Substitutions in a minibinder against a cytidyltransferase-like domain

The starting design is an 87-residue, four-helix minibinder that rests mainly its third and fourth helices against the target, a cytidyltransferase-like domain-containing protein. All structures and outcomes here come from computation, not measurement.

Target: MKVMAFGTFDLFHKGHEYYLTEAKKLGDELVVVVAKDKTVRELKGFFPSEDQRKRKANIEKLKFADKVVLGDDKNNWYKVIQDNSPDIIALGYDQSFFIESLKEKLDEFGLKTEVVRIRSFYPEKYKSSLFRKS

Starting design: SLAEEREEFFKELYPFMEEFLERLEEEGNEEGIEEFYEMLEYADTQFALVMFFYELFEEYYGGSEEFEEFEAFLKEYSDFVIMLMLF

Predicted starting complex, target first:
């Protein structure tokens, strides 16, 4: 079972490590995709604090990440998925509308990849006010 | 470009949020208004904002024409939204 996980992973911390550790447990091989500096700037409106080489290297130090690669741009965001043919994509989000949007694109590209939720830092929206005090 | 798409996306998103809040105000829905401002305070990423707003909009106005327009808007920007979710 090949698992793919995605992120910017800027200023690597325990939350990132938790996500990747749980993603690894879903399979035998973990491929981690790190957003390029330009992609982060264009997508989020700012450059990451650490450049893509440093962000990639921080993940490689974990040793349980079997492969760490840089992602592609908007027009080819799915290419890294096609190239690696994962069985599972691990996400930190669990909202059906957005997950189904991803699944529709994967189906369009002939990919049979499952999407699996890793416990996120965000509770379900209806529970967010209940967790404000934490 | 991705940067231009980002700018266009948020420029169109904010009117949806303004109309949502305005409708709650017209209806006197104080609980919904409080949840809207809690959403703004709690969302610490751009995707979290989009996701939380989707959930809130669906909660109060799911099935409405305005909500269907919002879903169509999100689908129009599906590549951008997927990338924002992934990264």
């Amino acid at each position: 079972m090949k698992v793919m996980a995605f992120g910017t992973f800027d200023l690597f911390h325990k939350g990132h490590e938790y996500y990747l550790t749980e993603a690894k447990k879903l399979g035998d091989e973990l491929v981690v995709v790190v957003a390029k500096d330009k992609t982060v700037r264009e997508l989020k409106g700012f450059f990451p604090s650490e450049d893509q080489r440093k962000r990639k290297a921080n993940i490689e130090k974990l040793k349980f990440a079997d492969k760490v690669v840089l992602g592609d741009d908007k027009n080819n965001w799915y290419k890294v998925i096609q190239d690696n043919s994962p069985d599972i994509i691990a996400l930190g989000y669990d909202q059906s509308f957005f997950i189904e949007s991803l699944k529709e694109k994967l189906d369009e590209f002939g990919l049979k990849t499952e999407v699996v939720r890793i416990r996120s830092f965000y509770p379900e929206k209806y529970k967010s006010s209940l967790f404000r005090k934490s | 470009s991705l940067a231009e798409e980002r700018e266009e996306f948020f420029k169109e998103l904010y009117p949806f949020m303004e109309e949502f809040l305005e409708r709650l105000e017209e209806e006197g829905n104080e609980e919904g208004i409080e949840e809207f401002y809690e959403m703004l305070e709690y969302a610490d990423t751009q995707f979290a904002l989009v996701m939380f707003f989707y959930e809130l909009f669906e909660e109060y106005y799911g099935g409405s024409e305005e909500f269907e327009e919002f879903e169509a808007f999100l689908k129009e920007y599906s590549d951008f939204v997927i990338m924002l979710m992934l990264f």

Binder helix 3 lies along target Tyr93, Gln95, Phe97 and Phe98. Helix 4 runs from target Phe97 past Lys105 and Trp77, and the binder's terminal Phe87 sits among target Phe6, Gly7, Val33 and Ala35. Helix 1 meets the target around Leu43. Substitutions are always in the binder, and each mutant is made from and compared with the working design, the best so far.

1. With isoleucine in place of Phe47 and glycine in place of Glu55, the modelled interface is essentially unchanged. In helix 3, Ile47 keeps target Tyr93 but loses Phe98, and Gly55 only grazes target Gln95. The lost contacts appear dispensable, and the starting design stays.

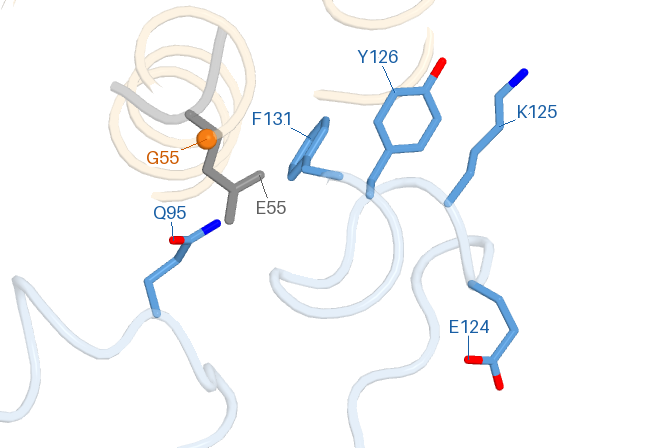
Glycine in place of Glu55, with the old side chain gray, the new residue orange, and target residues including Gln95 and Tyr126 blue. The close-ups each come from a single predicted structure, whose polar contacts are dashed; the text follows the consensus of the predictions, so the two can differ.

2. Tyrosine in place of Val81 leaves the modelled interface about level. This helix 4 position still packs against target Phe98 and adds a hydrogen bond to target Ser101. The ring seems to fit, without clear benefit.

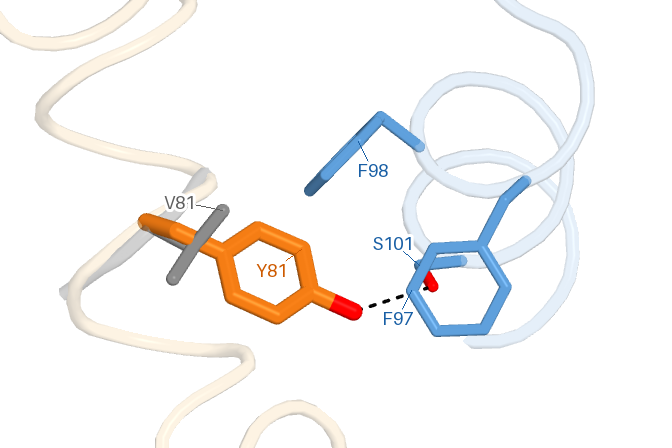
Tyrosine in place of Val81, beside target Phe97, Phe98 and Ser101.

3. With leucine in place of Phe87, the modelled interface deteriorates. The terminal residue still hydrogen-bonds to target Thr8, but leaves target Phe6, Gly7, Val33 and Ala35 for Val40, Leu43 and Lys44. A smaller, branched side chain probably cannot fill the pocket as the flat ring does.

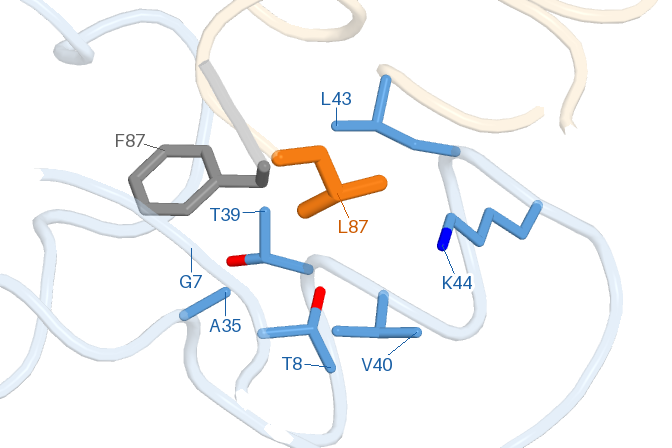
Leucine in place of Phe87, with target Thr8, Ala35, Val40, Leu43 and Lys44.

4. Alanine in place of Met51 makes little difference to the modelled interface. The shortened helix 3 residue loses target Tyr93 but keeps Gln95 and Phe98. Binder Glu55 gains a hydrogen bond to target Gln95, which may compensate.

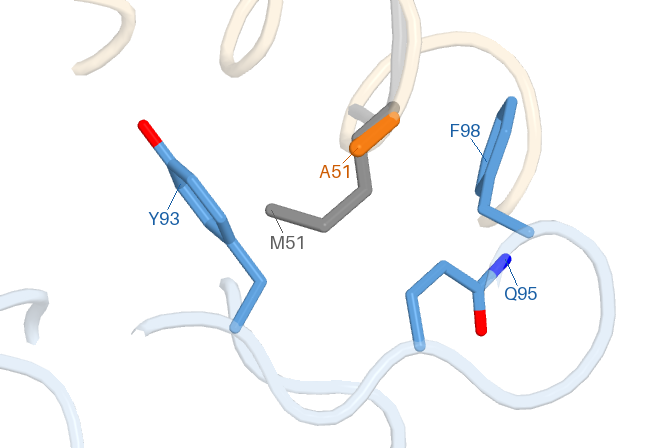
Alanine in place of Met51, near target Tyr93, Gln95 and Phe98.

5. With isoleucine in place of Ser78, the modelled interface improves. The serine in helix 4 hardly reaches target Lys105, whereas isoleucine packs against both it and Ser101. Added nonpolar contact, plausibly along the lysine's hydrocarbon stem, is the likely reason. This mutant becomes the working design.

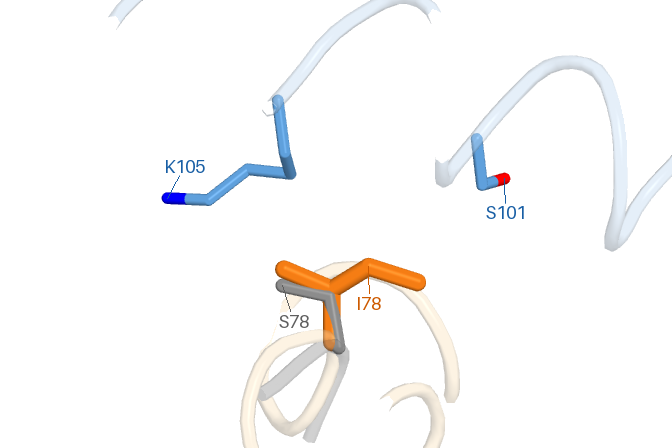
Isoleucine in place of Ser78, beside target Ser101 and Lys105.

6. Tryptophan in place of Met51 makes the modelled interface deteriorate. It touches the same target residues, Tyr93, Gln95 and Phe98, and binder Glu55 gains a hydrogen bond to that glutamine. The contacts do not explain the decline, though the rigid indole may be too bulky.

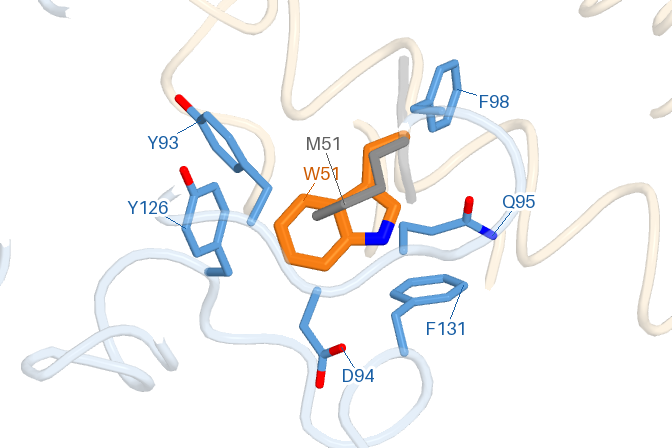
Tryptophan in place of Met51, near target Tyr93, Asp94, Gln95 and Phe98.

7. With phenylalanine in place of Met83, the modelled interface deteriorates. The helix 4 ring keeps target Leu43 and Trp77 and adds Thr39 and Lys74. However, binder Arg6 loses its hydrogen bond to the target Lys44 backbone and its packing on Lys44 and Gly45, which may outweigh the gains.

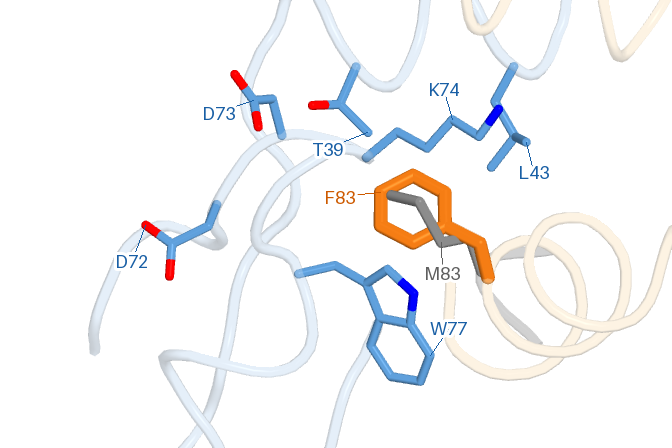
Phenylalanine in place of Met83, among target Thr39, Leu43, Lys74 and Trp77.

8. This mutant has proline in place of Thr45 and glutamine in place of Phe52, and the modelled interface deteriorates. Pro45, in the loop before helix 3, makes no lasting contact, and neighbouring Gln46 loses its hydrogen bond to the target Lys44 backbone. Gln52 only brushes target Tyr126, where phenylalanine packed. Either substitution could be responsible.

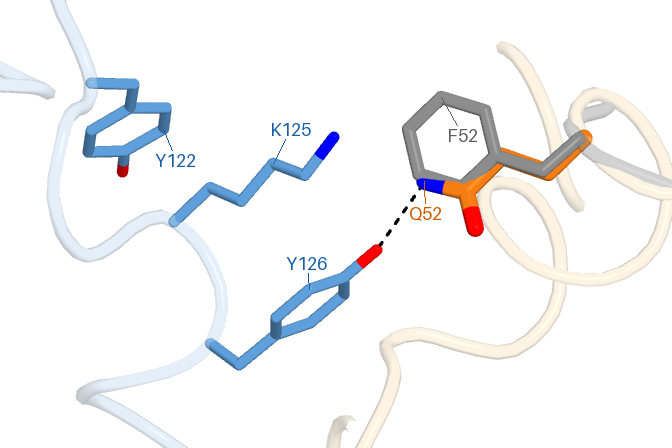
Glutamine in place of Phe52, with target Tyr122, Lys125 and Tyr126.

9. With tryptophan in place of both Met85 and Phe87, the modelled interface deteriorates. Both C-terminal positions keep their packing partners, while Trp85 adds target Ile99 and Trp87 adds target Leu43 and Gly71. The backbone-to-backbone hydrogen bond with target Thr8 disappears, so the extra bulk may shift the terminus.

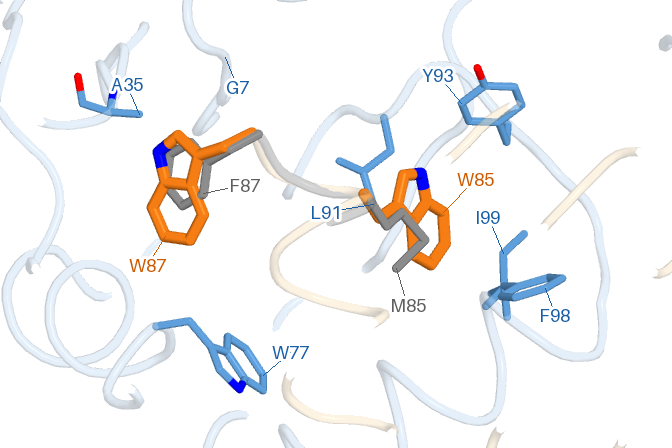
Tryptophan in place of Met85 and Phe87, with target Gly7, Ala35, Leu91, Tyr93 and Ile99.

10. Aspartate in place of both Glu35 and Glu38 leaves the modelled interface much as it was. These helix 2 residues shorten but keep their charge. Asp38 now packs against target Phe131, as do binder Met39 and Phe52, without evident advantage. Neither substitution is kept.

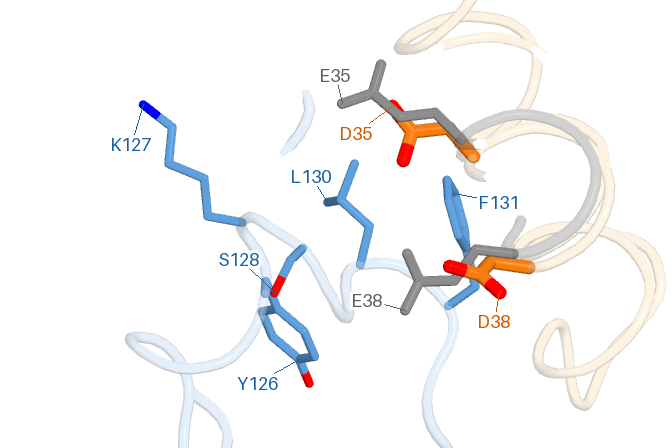
Aspartate in place of Glu35 and Glu38, near target Lys127, Ser128, Leu130 and Phe131.

11. With lysine in place of Glu59 and leucine in place of Ile82, the modelled interface improves. In helix 3, Lys59 reaches target Leu130, where glutamate had no stable contact. In helix 4, Leu82 keeps target Trp77, Leu102 and Lys105 and adds Ser101. Binder Met39 and Phe52 also gain target Phe131. Lysine's longer stem or leucine's different branching could each help, and both pass into the working design.

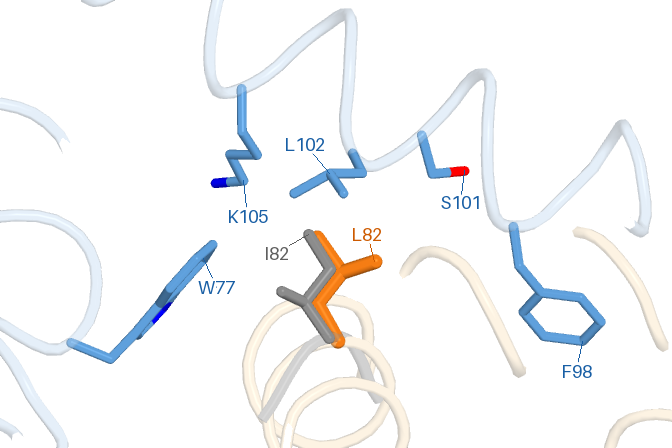
Leucine in place of Ile82, among target Trp77, Ser101, Leu102 and Lys105.

12. Glutamate in place of Phe52, together with phenylalanine in place of Leu84, makes the modelled interface deteriorate sharply. Phe52 lay against target Tyr126, Phe131 and Ser134, and glutamate holds none of them. Phe84, in helix 4, still meets target Leu43. Putting a charge at an aromatic patch is the likelier cause, although the effects are not separated.

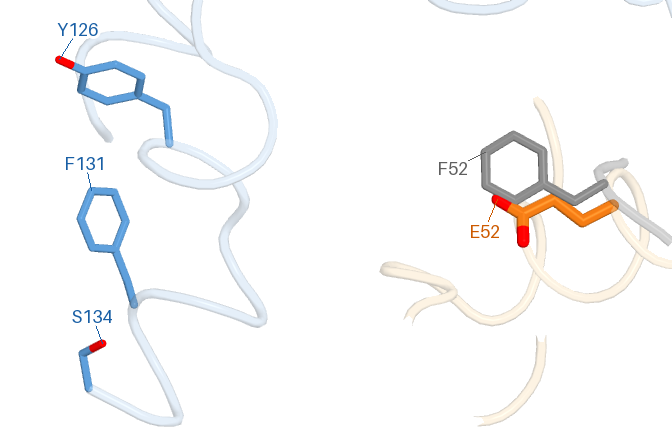
Glutamate in place of Phe52, with target Tyr126, Phe131 and Ser134.

13. With valine in place of Met39 and glutamate in place of Phe87, the modelled interface deteriorates severely. Val39, in helix 2, loses target Phe131. Glu87 abandons the pocket around target Phe6 and Val33 for Leu43, and loses the hydrogen bond to target Lys44. A carboxylate presumably suits that nonpolar pocket poorly, though both substitutions may contribute.

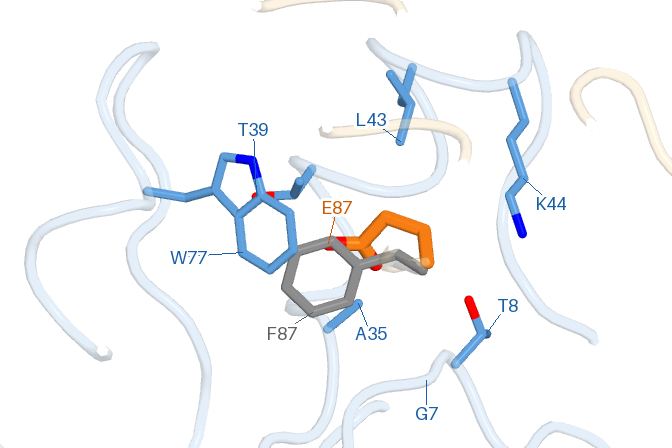
Glutamate in place of Phe87, near target Gly7, Thr8, Ala35 and Leu43.

14. This mutant carries leucine in place of Tyr42 and threonine in place of Phe87, and the modelled interface deteriorates greatly. Leu42, in helix 2, still touches target Tyr126 but loses the hydrogen bond to it. Thr87, probably too small and polar, vacates the pocket, and hydrogen bonds from binder Arg6 and Gln46 to the target Lys44 backbone also go. Each substitution's share is unknown.

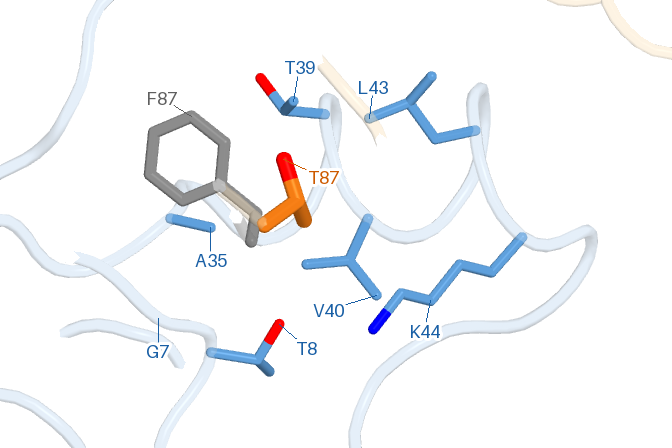
Threonine in place of Phe87, near target Thr8, Ala35, Leu43 and Lys44.

15. With asparagine in place of Ala3 and tryptophan in place of Leu84, the modelled interface deteriorates. Asn3, in helix 1, keeps target Glu42, and Trp84 adds a hydrogen bond to the target Leu43 backbone. Binder Arg6 and Gln46 again lose their bonds to target Lys44, perhaps displaced by the indole.

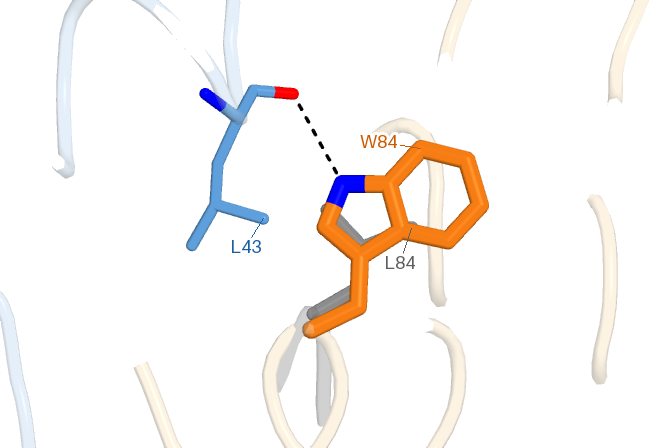
Tryptophan in place of Leu84, beside target Leu43.

16. Asparagine in place of Asp44 and glutamine in place of Met51 together make the modelled interface deteriorate. The loop residue loses only faint contact with target Lys125 and Tyr126. Gln51 gains a hydrogen bond to the target Gln95 backbone but loses Ser134. Burying an amide beside target Tyr93 and Phe98 may cost more than the bond returns.

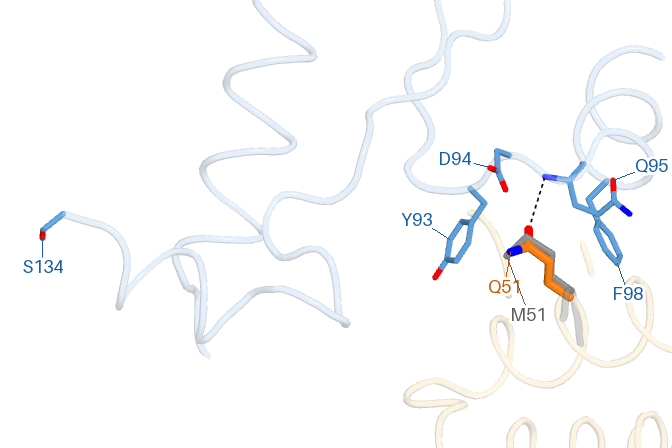
Glutamine in place of Met51, near target Tyr93, Gln95, Phe98 and Ser134.

The best design is mutant 11, with lysine in place of Glu59, isoleucine in place of Ser78 and leucine in place of Ile82. Its modelled interface improves greatly on the start and is predicted with confidence.

Final design: SLAEEREEFFKELYPFMEEFLERLEEEGNEEGIEEFYEMLEYADTQFALVMFFYELFEKYYGGSEEFEEFEAFLKEYIDFVLMLMLF

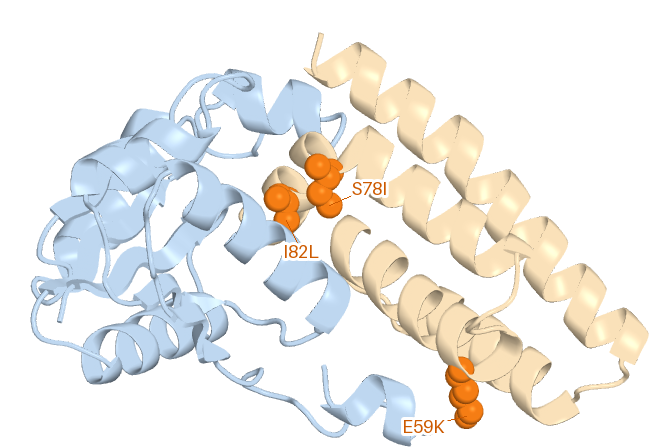
The final complex, with the target pale blue, the binder pale orange and the side chains that differ from the start as orange spheres.

The predictions favor a terminal phenylalanine at binder position 87, its ring against target Phe6, Gly7, Val33 and Ala35 and its backbone bonded to target Thr8 and Lys44. They favor aliphatic packing from helix 4 near target Ser101 and Lys105, most clearly isoleucine at 78. Binder Leu82 and Lys59 are supported only as a pair. Paired substitutions also suggest keeping an aromatic ring at binder position 52, facing target Tyr126 and Phe131.

Binder positions 47, 55 and 81 tolerate the changes tried, and 51 accepts methionine or alanine, but fares worse with tryptophan and possibly glutamine. The models argue against charged or polar replacements at binder positions 52 and 87, and against large rings at 83 to 85, where added contacts come with lost hydrogen bonds to the backbone of target Thr8 or Lys44.